The target is the NIF system FeS cluster assembly NifU C-terminal domain-containing protein from Thermoplasmata.

Target sequence: MIKRIVEEFNKYRSPEAVTKLVSFDGNSIVVEFMGCFCHTCGVYDYVDDFRIMLEDAGIKTVVEKIKEVDNGLSAVFVVK

Starting antibody Fv, with heavy (HC) and light (LC) chains each numbered sequentially: VH: EVQLVESGGGLVQPGGSLRLSCAASEFTLSNYRISWVRQAPGKGLEWVSVITRSGRTYYADSVKGRFTISRDNSKNTLYLQMNSLRAEDTGVYYCARQEKFYLGYWGQGTLVTVSS VL: DIQMTQSPSSLSASVGDRVTITCQASQDIKFFFNWYQQKPGKAPKLLIFDASKLQTGVPSRFSASGSGTDFTFTISSLQPEDIATYYCHQMGLLTQTFGQGTRLEIK

A model of the two together, with the target as the first chain:
């Protein structure tokens, strides 16, 4: 399920924004967001878009944490 | 140069309505998250509302249900429709463009006074 | 839901003094945290983003640190042009919060 959401996000948003599933333990979903979005300040929008895509797929989450990494952002989505 | 220019402020009675505008120049407004931030006279900054690139909107609890943020992309202009105004809504209203993690470009502000 | 309290609310200091302002959040800050300067009659200006990173063009006498609920902003040697009100800010995904501000004056 989550891997398909990552693939769909990347299909329609790359190369501006690309996601990678870092981990999923059944409760916390860690996703890295990379790309050129820093110039348009779209990074929060891509995190929020991913949250909505999870919700549309029946997975309600809260964004628990966002942090900067070398070439993008890491976001933690916690299942409600 | 990037500019944001607010307008539409004025004197209004409690319970009244007012619509603020924020005209953007030298950038496409719909490519950024844009917020309204207000400041009561002699007081601190208070975040009011944001519109996202995709058009989703979020509000501070103090204004939810009374204020509506919107934009007209053909005019490159942001709006704040303020209804059921209260004295505590008095202040200078800024529009601010979100950069990556902060509000980097601000307008000069427009004054809203709610008094009887 | 996040409230942020700055201390002190106001202070006076002499040119050359080290000035420290703190910001305490009501819960752990899980998103980005920033500091702004607002001079009288002007819009706020970003000084520090992501808790400790200086914006381009900001003098090196400004610094900040912190994580969780406790954040500190420092001017190592106060200059006359630093008369302003300083605000801490948390940039949440959906909503944002500012501290109440700290007004800084020169003696």
């Amino acid at each position: 399920m989550i891997k398909r959401i990552v693939e769909e996000f990347n299909k329609y948003r790359s190369p501006e924004a690309v996601t990678k599933l870092v981990s999923f333990d059944g409760n916390s979903i860690v996703v890295e967001f990379m790309g050129c979005f820093c110039h348009t300040c779209g990074v929060y929008d891509y995190v929020d878009d991913f949250r909505i895509m999870l919700e549309d797929a029946g997975i309600k989450t809260v964004v628990e944490k966002i942090k900067e990494v070398d070439n993008g952002l890491s976001a933690v989505f916690v299942v409600k | 140069e990037v500019q944001l220019v607010e307008s539409g402020g004025g004197l209004v009675q409690p319970g009244g309505s007012l619509r603020l505008s924020c005209a953007a120049s030298e950038f496409t407004l719909s490519n950024y998250r844009i917020s309204w931030v207000r400041q009561a006279p002699g007081k601190g900054l208070e975040w009011v509302s944001v519109i996202t690139r995709s058009g989703r909107t979020y509000y501070a609890d103090s204004v939810k249900g009374r204020f509506t943020i919107s934009r007209d992309n053909s005019k490159n202009t942001l709006y704040l429709q303020m209804n059921s105004l209260r004295a505590e809504d008095t202040g200078v209203y800024y529009c601010a463009r979100q950069e990556k993690f902060y509000l980097g470009y601000w307008g000069q502000g427009t004054l809203v006074t709610v008094s009887s | 839901d996040i409230q942020m309290t700055q201390s002190p609310s106001s202070l006076s200091a002499s040119v050359g003094d080290r000035v420290t302002i703190t910001c305490q959040a009501s819960q752990d800050i899980k998103f980005f945290f920033n500091w702004y300067q607002q001079k009288p009659g002007k819009a706020p200006k970003l000084l520090i983003f992501d808790a400790s990173k200086l914006q381009t063009g900001v003098p090196s006498r400004f610094s900040a640190s912190g994580s969780g609920t406790d954040f500190t902003f420092t001017i190592s040697s106060l200059q006359p042009e630093d008369i302003a009100t300083y605000y801490c800010h948390q940039m949440g995904l959906l909503t944002q919060t500012f501290g109440q501000g700290t007004r800084l004056e020169i003696k």

All structures and outcomes are computed predictions, with no laboratory measurement behind them.

## Round 1

Per the model, HC T52I with HC R56Y probably impairs recognition severely relative to the starting design, which serves as the template. In CDR-H2, HC T52 only grazes target D45, while HC R56 forms salt bridges with target D48 and D49 and rests against target I52. The variant cannot be placed reliably. Losing the bridges is a plausible cause, but the mutations' effects cannot be separated.

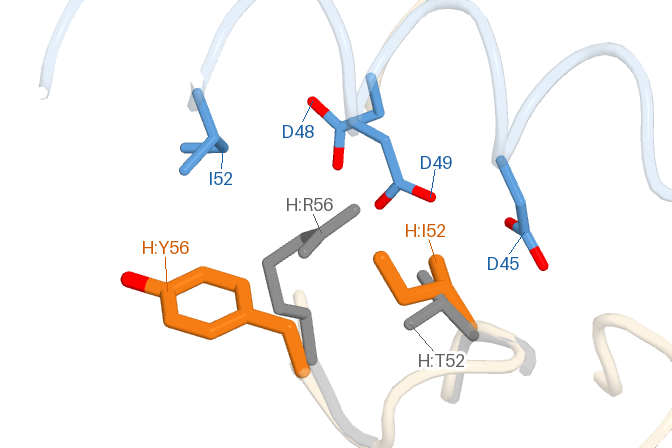
HC T52I and R56Y are overlaid on the template pose near target D45, D48, D49 and I52, with old side chains gray, new ones orange and target residues blue. Only one of the repeated predictions is pictured each time, with dashes for its possible hydrogen bonds; some don't hold up in repeat predictions, and the text doesn't count them.

## Round 2

The variant pairing HC T52E with LC D50N is predicted to be strongly detrimental. It puts a long acidic side chain near target D45 and removes a negative charge close to target E68. No dependable binding mode emerges, so contacts cannot show which change is responsible.

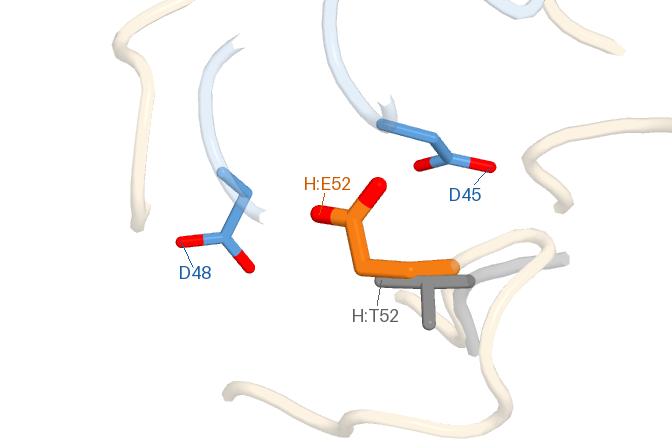
HC T52E is overlaid on the template pose near target D45 and D48.

## Round 3

For HC R56S, binding is expected to be weaker than the template's. Serine has neither the charge nor the reach to replace the bridges to target D48 and D49. Although the variant's placement is uncertain, this single mutation suggests that the arginine matters in its own right.

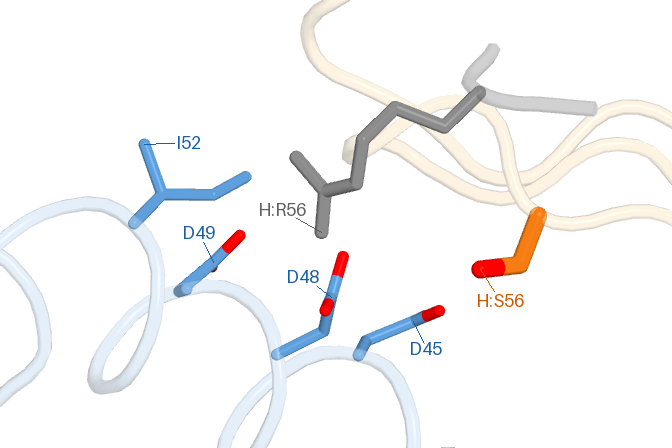
HC R56S is shown with target D45, D48, D49 and I52.

## Round 4

LC M91N lowers predicted affinity. This CDR-L3 methionine lies against target Y44 and hydrogen-bonds to it through the backbone. The new contacts are unresolved, but a shorter, polar asparagine probably covers the aromatic ring less well.

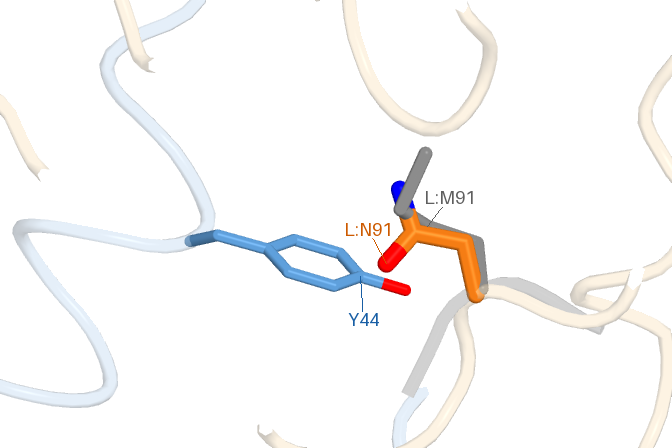
LC M91N is overlaid on the template pose beside target Y44.

## Round 5

Modelled affinity decreases following LC L93F. The leucine, also in CDR-L3, nestles among target Y44, V47, D48 and V63. A larger, rigid ring may fit this space poorly, though there is no reliable complex to confirm it.

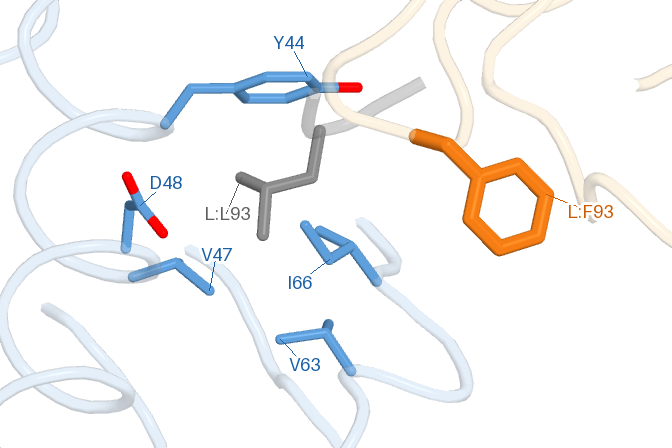
LC L93F is overlaid on the template pose among target Y44, V47, D48, V63 and I66.

## Round 6

According to the model, HC R56V probably impairs recognition greatly. Valine cannot pair with target D48 and D49 as arginine does, and the variant has no settled orientation. Its poorer showing than serine suggests that a branched, nonpolar group carries an extra cost beside these acids.

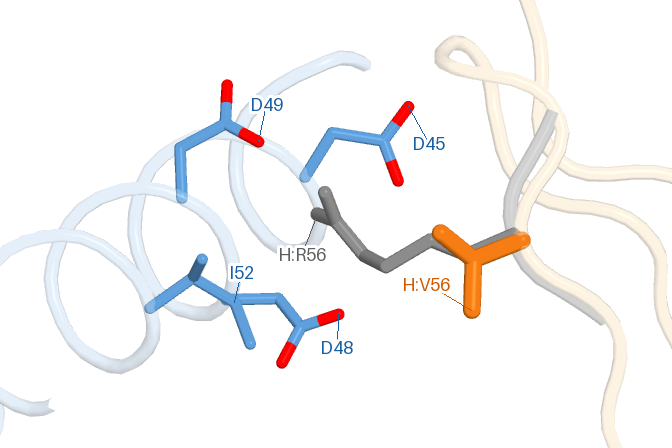
HC R56V is overlaid on the template pose near target D45, D48, D49 and I52.

## Round 7

The computed verdict on HC F101Y is detrimental. This CDR-H3 phenylalanine lies against target E68 and L73. Tyrosine adds only a hydroxyl, which may be hard to accommodate there, but its position is too uncertain to tell.

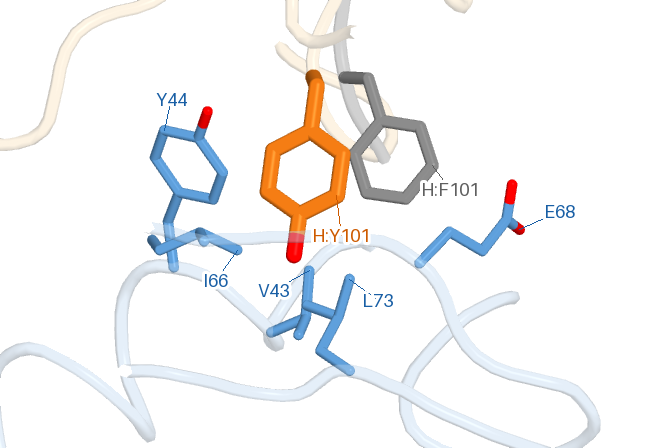
HC F101Y is overlaid on the template pose near target V43, Y44, I66, E68 and L73.

## Round 8

With HC R56I, expected binding is far weaker than the template's. Isoleucine might in principle preserve arginine's packing against target I52, but no convincing complex forms. As with serine and valine, the likely loss is charge pairing with target D48 and D49.

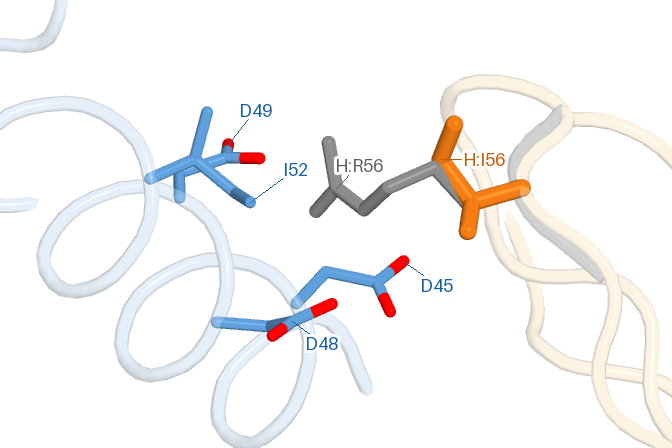
HC R56I is overlaid on the template pose near target D45, D48, D49 and I52.

## Round 9

LC F31R sharply lowers modelled affinity. The CDR-L1 phenylalanine covers V63 and I66 on a target strand. Arginine's contacts cannot be assigned, but a flexible, charged side chain is presumably a poor substitute on this hydrophobic patch.

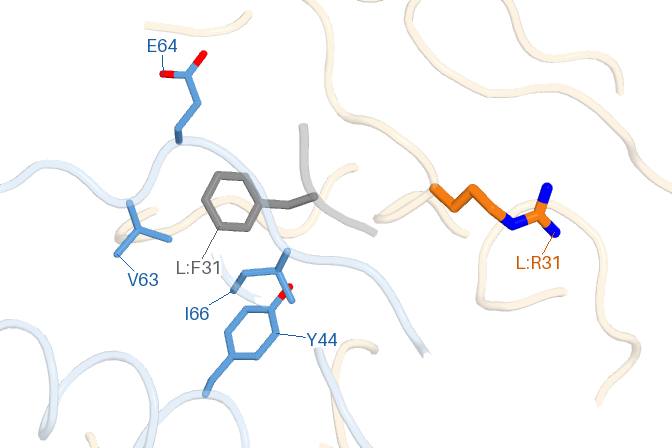
LC F31R is overlaid on the template pose near target Y44, V63, E64 and I66.

## Round 10

Predicted affinity increases following LC K30N with LC L94H, and this variant becomes the template. LC N30 gives up lysine's salt bridge to target E64, leans on target K65 instead, and keeps the backbone hydrogen bond with target I66. Whereas LC L94 hardly reaches target D48 and R51, histidine packs against both and hydrogen-bonds to D48. A polar ring plausibly suits this charged patch, although neither mutation is tested alone.

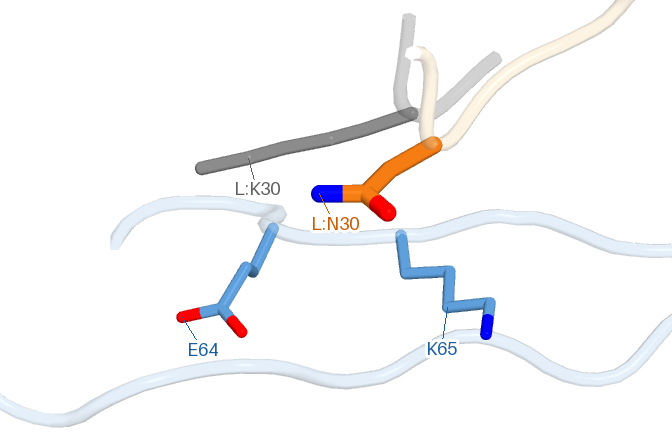
LC K30N is shown with target E64 and K65.

## Round 11

Per the model, HC R53D with LC F31Y probably impairs recognition severely. HC R53 forms a salt bridge with target E16 and sits against target G42 and D45, so aspartate would bring a negative charge into acidic surroundings. LC F31Y adds a hydroxyl to a ring touching target V63, E64 and I66. With no trustworthy geometry for the variant, either change could contribute.

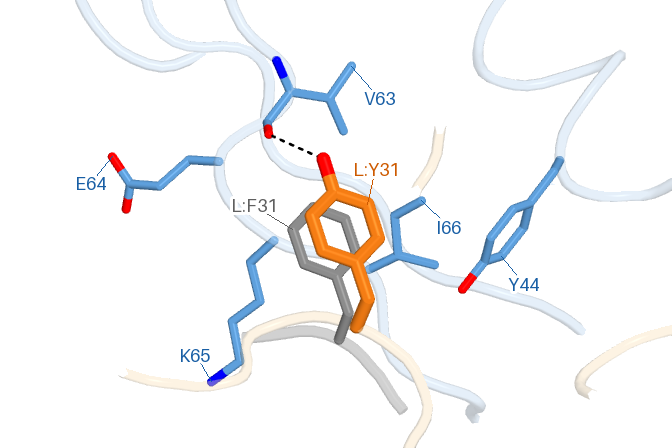
LC F31Y is shown with target Y44 and V63 to I66.

## Round 12

The combination of HC E99Q and LC I29V is computed to be inconsequential, and the template is unchanged. Neither original residue contacts the target steadily, nor does LC V29, and HC Q99 merely brushes target H39. Elsewhere, HC F101 gains packing against target Y44 and LC N30 a hydrogen bond to the target E64 backbone, without evident benefit.

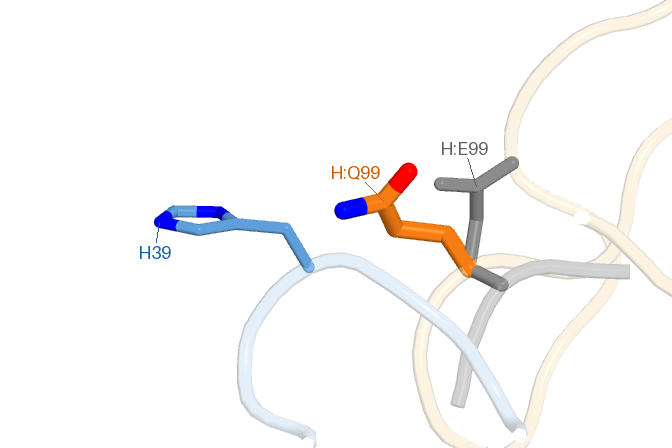
HC E99Q is shown with target H39.

## Round 13

For HC T52D with HC S54R, binding is expected to be stronger than the template's, and both mutations are carried forward. HC S54 has no steady contact, whereas arginine reaches target D49 to form a salt bridge. HC D52 meets target D45 more fully than threonine does, despite the like charges of target D45 and D48.

HC R56 also gains packing against target D48 and a hydrogen bond to the target D45 backbone, and LC N30 bonds to the target E64 backbone. The neighbouring arginines may offset the new acid, but the gain belongs to the pair.

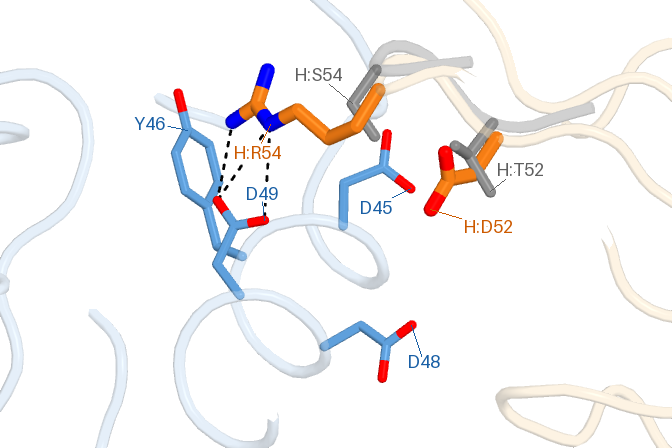
HC T52D and S54R are shown with target D45, Y46, D48 and D49.

## Round 14

LC F32P raises predicted affinity and joins the template. Phenylalanine touches target Y44, I66, K67, E68 and L73, while proline retains only I66, and LC N30 loses its bond to the target E64 backbone. These contacts do not explain the improvement. Proline restricts the backbone and might stabilize a useful CDR-L1 shape.

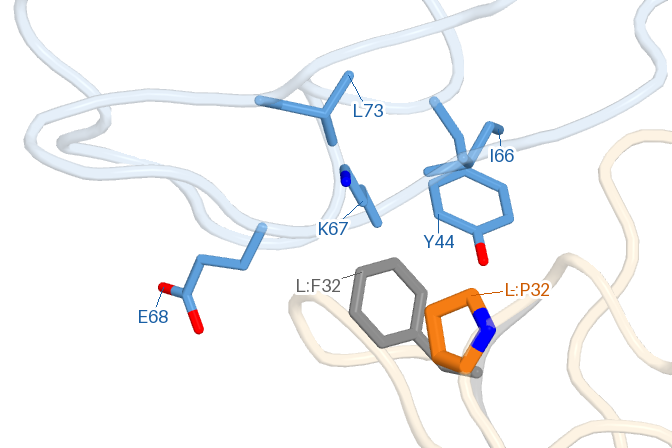
LC F32P is shown with target Y44, I66, K67, E68 and L73.

## Round 15

Relative to the template, computed affinity decreases steeply following LC L93K. Lysine keeps leucine's contacts with target Y44, V47, D48 and V63 and adds a salt bridge to D48, but loses target I66. HC R53 gains a bridge to target E16, while LC H94 no longer packs against target D48 and R51. The new bridges apparently cannot repay the lost packing and the cost of a charge in a largely hydrophobic site.

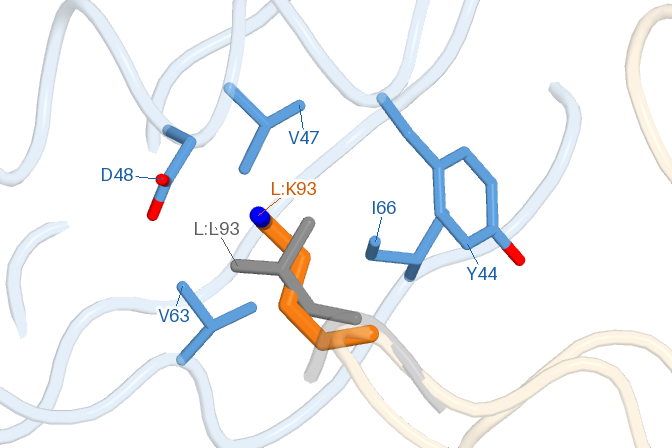
LC L93K is shown with target Y44, V47, D48, V63 and I66.

## Round 16

The model indicates that LC F31L with LC L93D probably impairs recognition, and neither is kept. LC L31 loses the phenylalanine's contact with target V63. LC D93 forms a salt bridge with target R51, but sits near the like charge of target D48 and gives up target V47 and I66.

Nearby contacts also shift: HC R33 replaces HC R56 in bridging target D48, HC Y58 moves its hydrogen bond from target D48 to R51, and LC P32 leaves target I66. Poorer hydrophobic coverage is a plausible cause, to which both mutations could contribute.

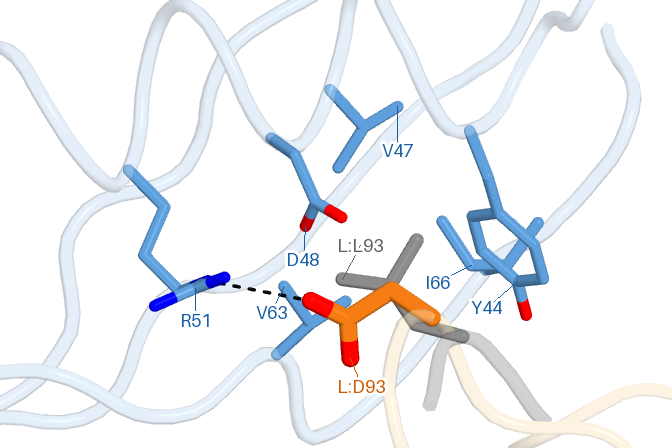
LC L93D is shown with target Y44, V47, D48, R51, V63 and I66.

## Final design and target preferences

The best design is the round 14 variant, carrying HC T52D and S54R with LC K30N, F32P and L94H. It is predicted to bind far better than the starting design, and its interface is modelled with confidence.

Final sequence: VH: EVQLVESGGGLVQPGGSLRLSCAASEFTLSNYRISWVRQAPGKGLEWVSVIDRRGRTYYADSVKGRFTISRDNSKNTLYLQMNSLRAEDTGVYYCARQEKFYLGYWGQGTLVTVSS VL: DIQMTQSPSSLSASVGDRVTITCQASQDINFPFNWYQQKPGKAPKLLIFDASKLQTGVPSRFSASGSGTDFTFTISSLQPEDIATYYCHQMGLHTQTFGQGTRLEIK

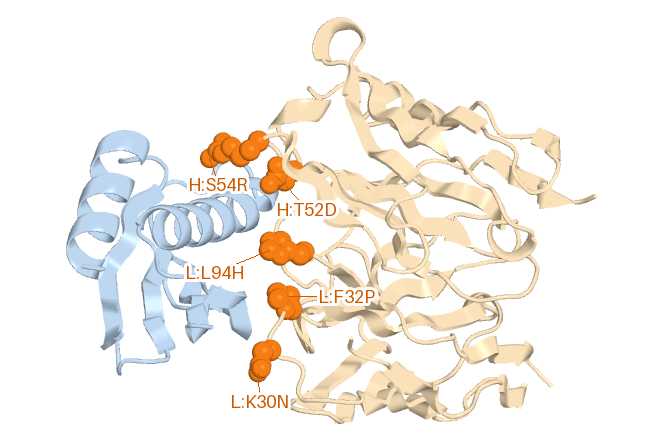
The final complex is shown with the target pale blue, the binder pale orange and the mutated side chains as orange spheres.

The predictions favor an arginine-rich CDR-H2 against the target's acidic helix, with HC R53, R54 and R56, joined by HC R33 of CDR-H1, pairing with target D45, D48 and D49. The evidence is most direct for HC R56. HC D52 is accommodated alongside R54, and hydrogen-bonding LC H94 is favored together with LC N30.

Against target Y44, V47, V63 and I66, the predictions favor well-fitted hydrophobic side chains: phenylalanine at LC 31 and HC 101, methionine at LC 91 and leucine at LC 93, with proline preferred to phenylalanine at LC 32. They argue against removing the charge of HC R56, placing a bulky ring at LC 93, or introducing polar or charged groups at these hydrophobic positions, even where a new salt bridge can form.